A nanobody against a Burkholderiales copper-binding protein

This site posed a problem of mixed chemistry. It consisted mostly of β-strands, where arginines and lysines lay among hydrophobic side chains and exposed backbone. A binder had to cover the nonpolar parts while giving partners to the charged and polar groups it shielded from water. The target was a copper-binding protein from Burkholderiales, possibly a single domain of it, and the binder was a nanobody (VHH).

Target sequence: MPTAAAAAAATEPARNSLPWAEAEVRRVDAAAGKISLKHGDIKNLDMPPMTMVFQLRDKALLGNLKAGDRVRFTADKVNGSYTVVDIQPLP

Starting nanobody: EVQLVESGGGLVQTGGSLRLSCTASGSLLKFFLMGWYRQVPGTQYELVAGIFDDGSTDYEDSVKGRFTISRDNAKNTLYLQMNSLKPEDTGMYYCAGDPYDKTGMSWGQGTQVTVSS

Predicted complex (target, then binder):
Amino acid sequence: MPTAAAAAAATEPARNSLPWAEAEVRRVDAAAGKISLKHGDIKNLDMPPMTMVFQLRDKALLGNLKAGDRVRFTADKVNGSYTVVDIQPLP
Amino acid sequence: EVQLVESGGGLVQTGGSLRLSCTASGSLLKFFLMGWYRQVPGTQYELVAGIFDDGSTDYEDSVKGRFTISRDNAKNTLYLQMNSLKPEDTGMYYCAGDPYDKTGMSWGQGTQVTVSS
Repeated sequence: MPTAAAAAAATEPARNSLPWAEAEVRRVDAAAGKISLKHGDIKNLDMPPMTMVFQLRDKALLGNLKAGDRVRFTADKVNGSYTVVDIQPLP
Repeated sequence: EVQLVESGGGLVQTGGSLRLSCTASGSLLKFFLMGWYRQVPGTQYELVAGIFDDGSTDYEDSVKGRFTISRDNAKNTLYLQMNSLKPEDTGMYYCAGDPYDKTGMSWGQGTQVTVSS
């Protein structure tokens, strides 16, 4: 079983360690569970910097994010869909 | 599966205008986001202008006030009006559509825009 030291990760589904990427939020669509990100390199997807819409794995990840926010995030293809796995504001 | 075909590229002087068109083989309403991307030197793609399903737009800062994205759903056509062109606007311009299921973008073949001094 995961330890208490992994408590922040224990609320997430099982996942691989994914590299963080950075982005500016361009648009949030909470009803559709989608977010448009102007992002840097996403190494695990071999994706260069661009702006792209992602599906959110969990709508709760949105928190209070809004257009203009700077974020760090992880992403992967989940069942063939480009998906944000984790996302949080940058300080 | 929707095919996208761009047209309207060409050679133009600094300060000139071009209008790009992108005709789809099916309904544009399948896309959550449609947009024009340009390839900057290297491997980087820049979203120059995008239009979301609700009609809201997103522009790269360097083109705001000079470029206008629009669409005609009856003609299944996306447009980019490019005014006050500068040499740094030179590049291959791609029409792209991002479907609601996020399985991957549909891309056109690209149309070259060259802005001379």

All structures and binding effects here came from computational prediction and are presumably reasonable guesses, but none was measured. Residues are numbered sequentially along each chain, not by an antibody scheme. Each mutant was made from, and compared with, the best design so far, called the parent.

Mutant 1. Lys102Ser changed a CDR3 residue that lay against the target's Lys34, Val53, Phe54 and Ser81, hydrogen-bonded to the Val53 backbone, and paired backbone to backbone with Tyr82. Predicted binding was much stronger, and this mutant became the parent. Serine kept the pairing and hydrogen-bonded to Lys34, while the binder's Asp98 settled against Val53. Replacing a long cation beside a target lysine probably relieved both crowding and repulsion.

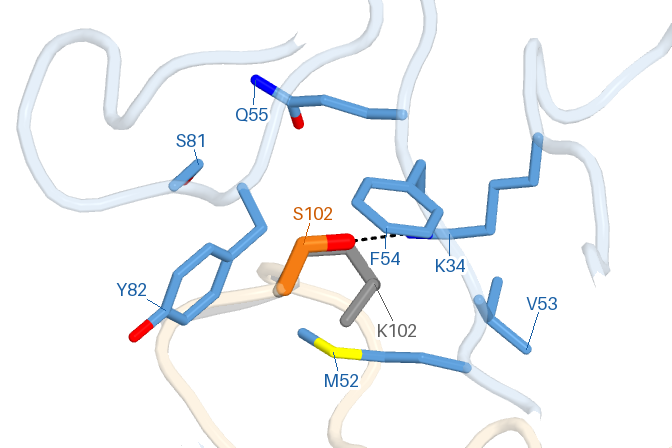
Lys102Ser with the target's Lys34, Val53, Phe54 and Tyr82, showing the old side chain in gray, the new in orange and target residues in blue. The close-ups each come from a single predicted structure, whose polar contacts are dashed; some don't hold up in repeat predictions, and the text doesn't count them.

Mutant 2. Gly104Pro replaced a CDR3 glycine that only grazed the target's Tyr82. The mutant was predicted to bind far worse. Proline rested against Lys77 and Tyr82, but the binding pose shifted, perhaps because its ring forbade a backbone shape the loop needed.

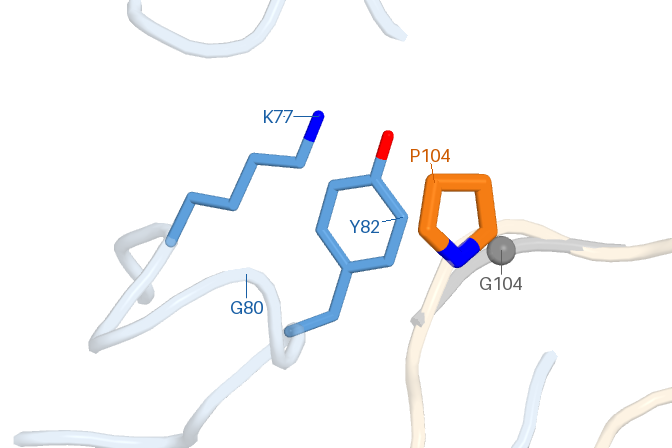
Gly104Pro with the target's Lys77, Gly80 and Tyr82.

Mutant 3. Gly104Thr altered the same glycine at the edge of the target's Tyr82. It scored below the parent. Threonine gained a hydrogen bond to Lys77, so the contacts did not explain the loss; its β-branched side chain may also have restricted the loop.

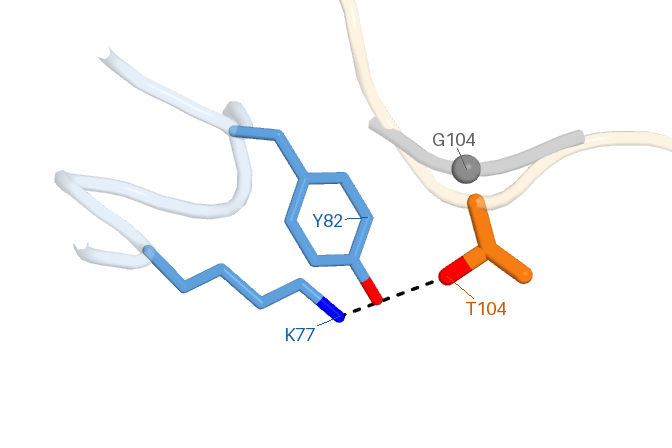
Gly104Thr with the target's Lys77 and Tyr82.

Mutant 4. Ser102Asn enlarged the serine that bonded to the target's Lys34 and paired with the Tyr82 backbone. Predicted binding was essentially unchanged, and serine stayed. Asparagine preserved both interactions, bonded to the Val53 backbone and touched Gln55. Either compact, neutral polar residue seemed to suit this spot.

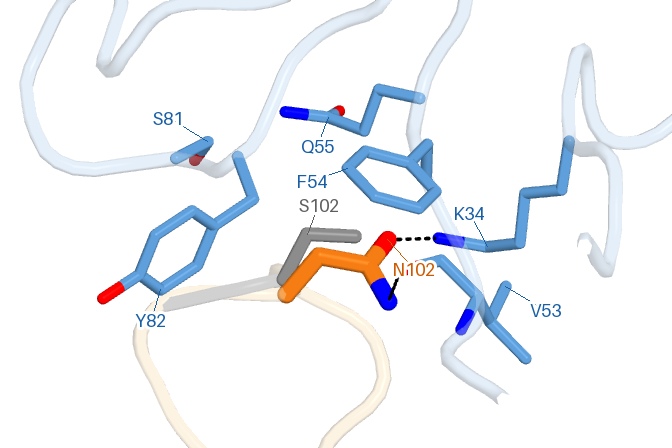
Ser102Asn with the target's Lys34, Val53, Gln55 and Tyr82.

Mutant 5. Tyr59Pro changed a CDR2 residue in marginal contact with the target's Arg26. The mutation was predicted to impair binding severely. Proline made equally little contact, which pointed to a cause within the nanobody: lacking a backbone NH, it may have distorted the strand bearing Asp58 and Glu60, both salt-bridged to the target.

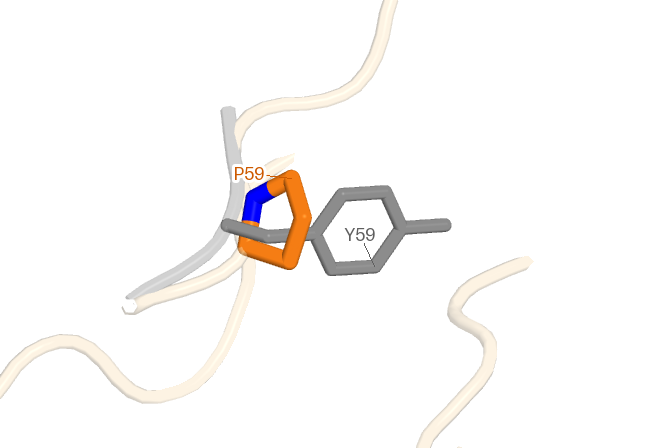
Tyr59Pro, with no target residue near enough to draw.

Mutant 6. Phe32Tyr added a hydroxyl to the CDR1 ring lying against the target's Asp29, Lys34 and Val53. This mutant was expected to be a stronger binder and became the parent, carrying Ser102 with it. Tyrosine retained those contacts and hydrogen-bonded to Arg27 and Asp29, while the binder's Ser102 reached Gln55. The hydroxyl probably satisfied charged neighbors that a bare ring could not.

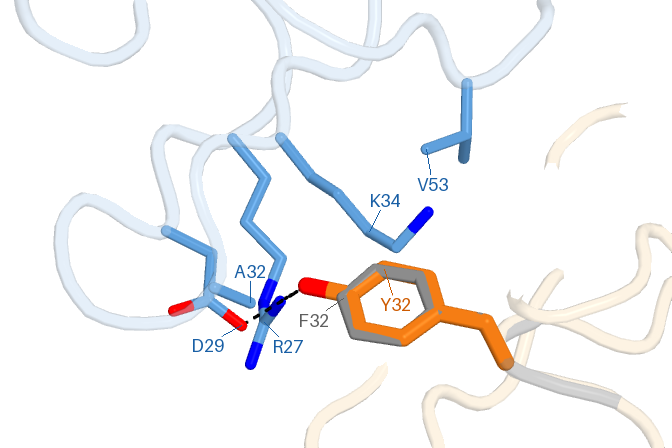
Phe32Tyr with the target's Arg27, Asp29, Lys34 and Val53.

Mutant 7. Asp98Leu replaced a CDR3 carboxylate that touched the target's Val53 and hydrogen-bonded to its backbone. Predicted binding was weaker. Leucine still touched Val53 but could not form the bond. The binder's Tyr37 gained contact with Met50, while its Leu33, Phe52 and Ser102 each lost a contact. Even beside a valine, satisfying the backbone apparently mattered more than adding hydrophobic surface.

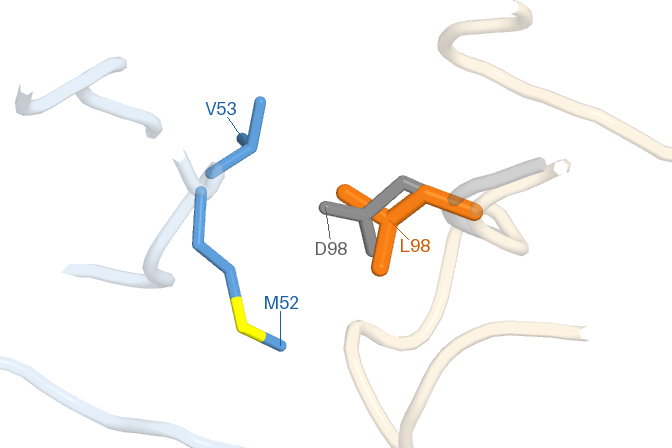
Asp98Leu with the target's Met52 and Val53.

Mutant 8. Asp58Asn neutralized a CDR2 residue that lay against the target's Arg26 and formed a salt bridge with it. The mutant scored far below the parent. Asparagine scarcely reached the arginine. Since the two side chains are nearly the same size, the lost charge was the likely cause.

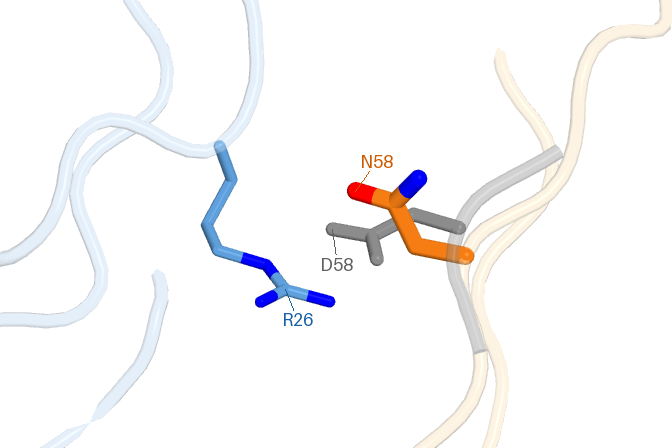
Asp58Asn with the target's Arg26.

Mutant 9. Tyr32Trp enlarged the ring that bonded to the target's Arg27 and Asp29 and covered Lys34 and Val53. It was predicted to bind worse. Tryptophan kept the Asp29 bond and spread onto Ser36, but touched Arg27 without bonding, and the binder's Ser102 lost Gln55. The binder's Asp53 gained a salt bridge to Arg27 while coming near the like-charged Asp29. The larger ring may have forced a less comfortable arrangement.

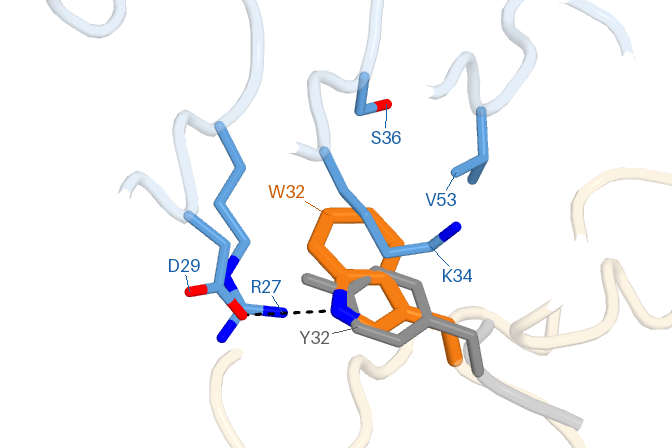
Tyr32Trp with the target's Arg27, Asp29, Lys34, Ser36 and Val53.

Mutant 10. Ser56Gly removed a CDR2 side chain at a position hydrogen-bonded to the target's Arg27. Predicted binding held about level, and the parent was kept. Glycine made no steady contact, and the binder's Tyr32 also lost its bond to Arg27. Both bonds thus seemed dispensable, perhaps because the binder's Asp54 still paired with that arginine.

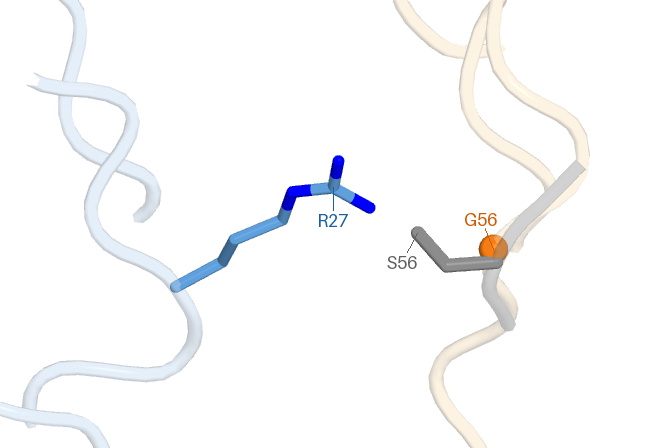
Ser56Gly with the target's Arg27.

Mutant 11. Tyr100Ser shrank a CDR3 residue that bonded to the target's Lys34 through its own backbone. It scored about even with the parent and was not adopted. Serine made the same bond, though the binder's Asp58 lost some contact with Arg26. The ring probably contributed little.

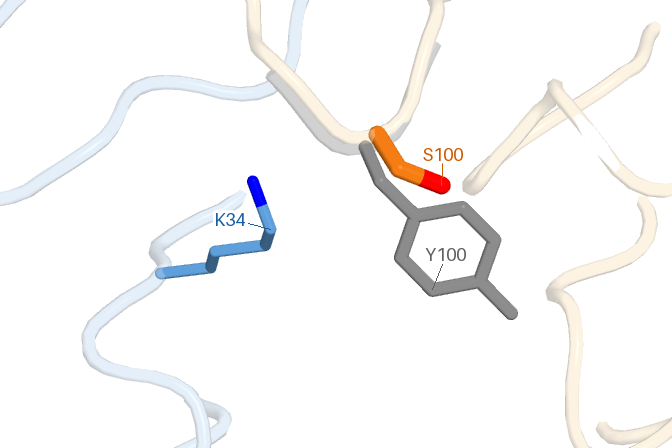
Tyr100Ser with the target's Lys34.

Mutant 12. Tyr59Thr changed a residue whose backbone, in the current parent, hydrogen-bonded to the target's Arg26. No real change in binding was predicted, and tyrosine remained. Threonine only brushed Arg26, so neither ring nor bond seemed essential. Threonine suits β-strands, which supported the idea that proline had disturbed the backbone.

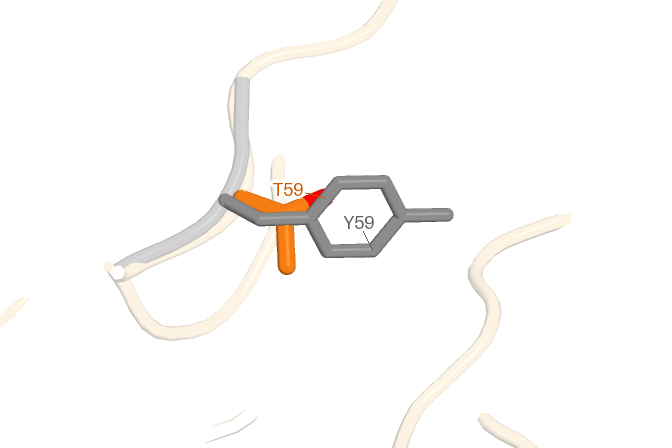
Tyr59Thr, with no target residue within drawing range.

Mutant 13. Ser102Tyr put a ring where serine bonded to the target's Lys34, touched Gln55 and paired with Tyr82. The mutant was expected to be a much weaker binder. Tyrosine leaned on Lys34, Gln55 and Ser81 but made neither hydrogen bond. The binder's Tyr100 lost its Lys34 bond, and its Tyr32 and Asp98 lost contacts too. The bulk probably pried CDR3 away.

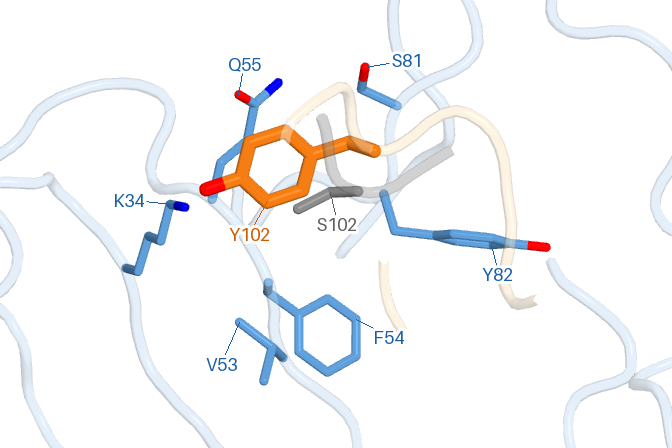
Ser102Tyr with the target's Lys34, Gln55, Ser81 and Tyr82.

Mutant 14. Gly104Asp placed a charge where glycine had skimmed the target's Tyr82. Predicted binding stayed about the same, so glycine was retained. Aspartate formed a salt bridge with Lys77 and a hydrogen bond to Tyr82, and the binder's Thr103 met Gly80. These gains may only have repaid the cost of desolvating a charge and giving up glycine's backbone freedom.

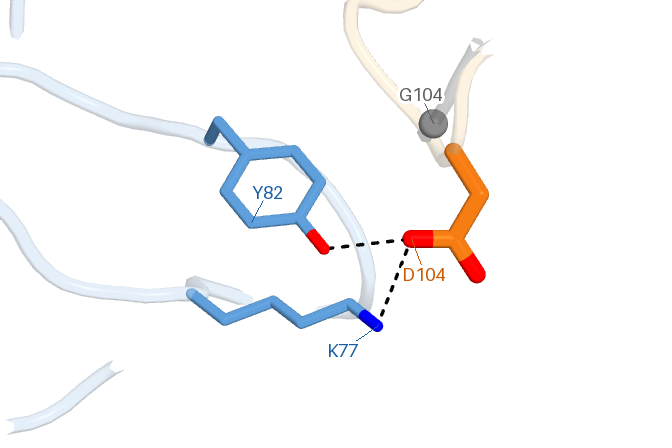
Gly104Asp with the target's Lys77 and Tyr82.

Mutant 15. Phe52Arg replaced the CDR2 ring resting on the target's Arg27 and Ser36. The mutation was predicted to impair binding greatly. The new arginine lay against Arg27, and repulsion between them was the likely problem. The binder's Tyr32, Asp58 and Trp107 also lost contacts, with Arg27, Arg26 and Met50 respectively.

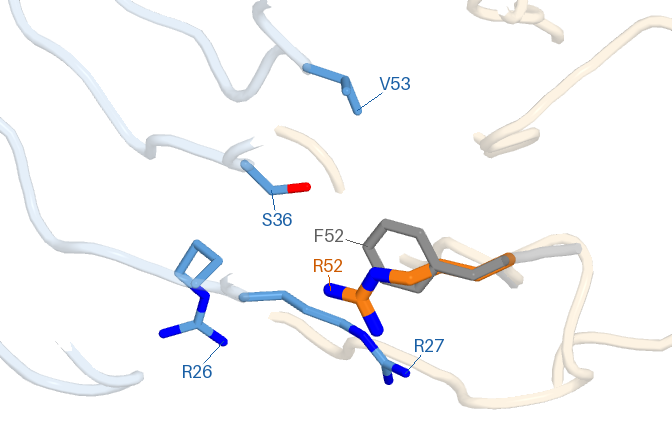
Phe52Arg with the target's Arg26, Arg27 and Ser36.

Mutant 16. Phe52Tyr added a hydroxyl to that same ring beside the target's Arg27 and Ser36. It scored on a par with the parent and was not carried forward. Tyrosine stayed against Arg27 and hydrogen-bonded to Ser36, while the binder's Asp58 lost some contact with Arg26. A neutral aromatic ring seemed sufficient here.

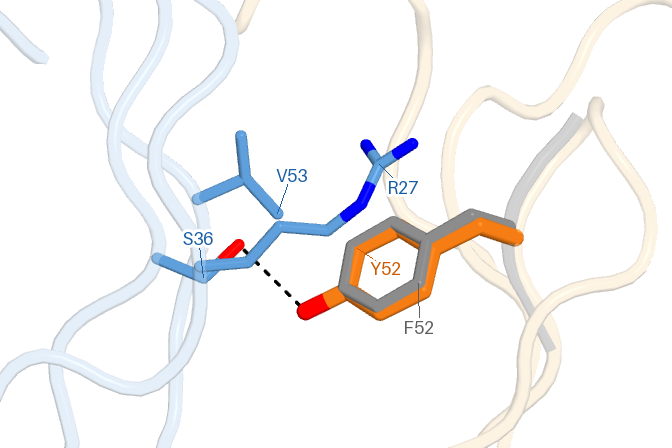
Phe52Tyr with the target's Arg27 and Ser36.

The best design overall was mutant 6, carrying Lys102Ser and Phe32Tyr. It was predicted to bind far better than the starting nanobody, and its interface was modelled with confidence.

Final nanobody: EVQLVESGGGLVQTGGSLRLSCTASGSLLKFYLMGWYRQVPGTQYELVAGIFDDGSTDYEDSVKGRFTISRDNAKNTLYLQMNSLKPEDTGMYYCAGDPYDSTGMSWGQGTQVTVSS

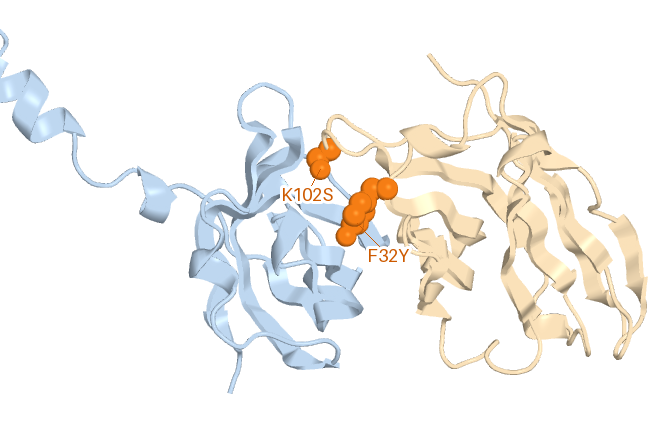
The final complex, with the target in pale blue, the binder in pale orange and the mutated Tyr32 and Ser102 side chains as orange spheres.

Against this target, the predictions favored a small, neutral polar residue at binder position 102, able to bond to the target's Lys34 and preserve backbone pairing with Tyr82. They favored tyrosine at 32, covering the target's Val53 and bonding to Asp29; aspartate at 98 for the Val53 backbone; a negative charge at 58 for Arg26; and phenylalanine or tyrosine at 52 against Arg27. The binder's Asp54 and Glu60 salt bridges, and its framework contacts with the target's Pro49, Met50 and Thr51, completed the modelled interface but were not tested. Binder positions 56, 59 and 100 tolerated smaller residues, and 104 accepted glycine or aspartate.

The predictions disfavored positive charge at 52 or 102, oversized rings at 32 or 102, loss of the carboxylate at 58 or 98, proline at 59 or 104, and threonine at 104. Extra contacts alone often brought no predicted gain; the favored side chains fitted the available space and matched the polar groups around them.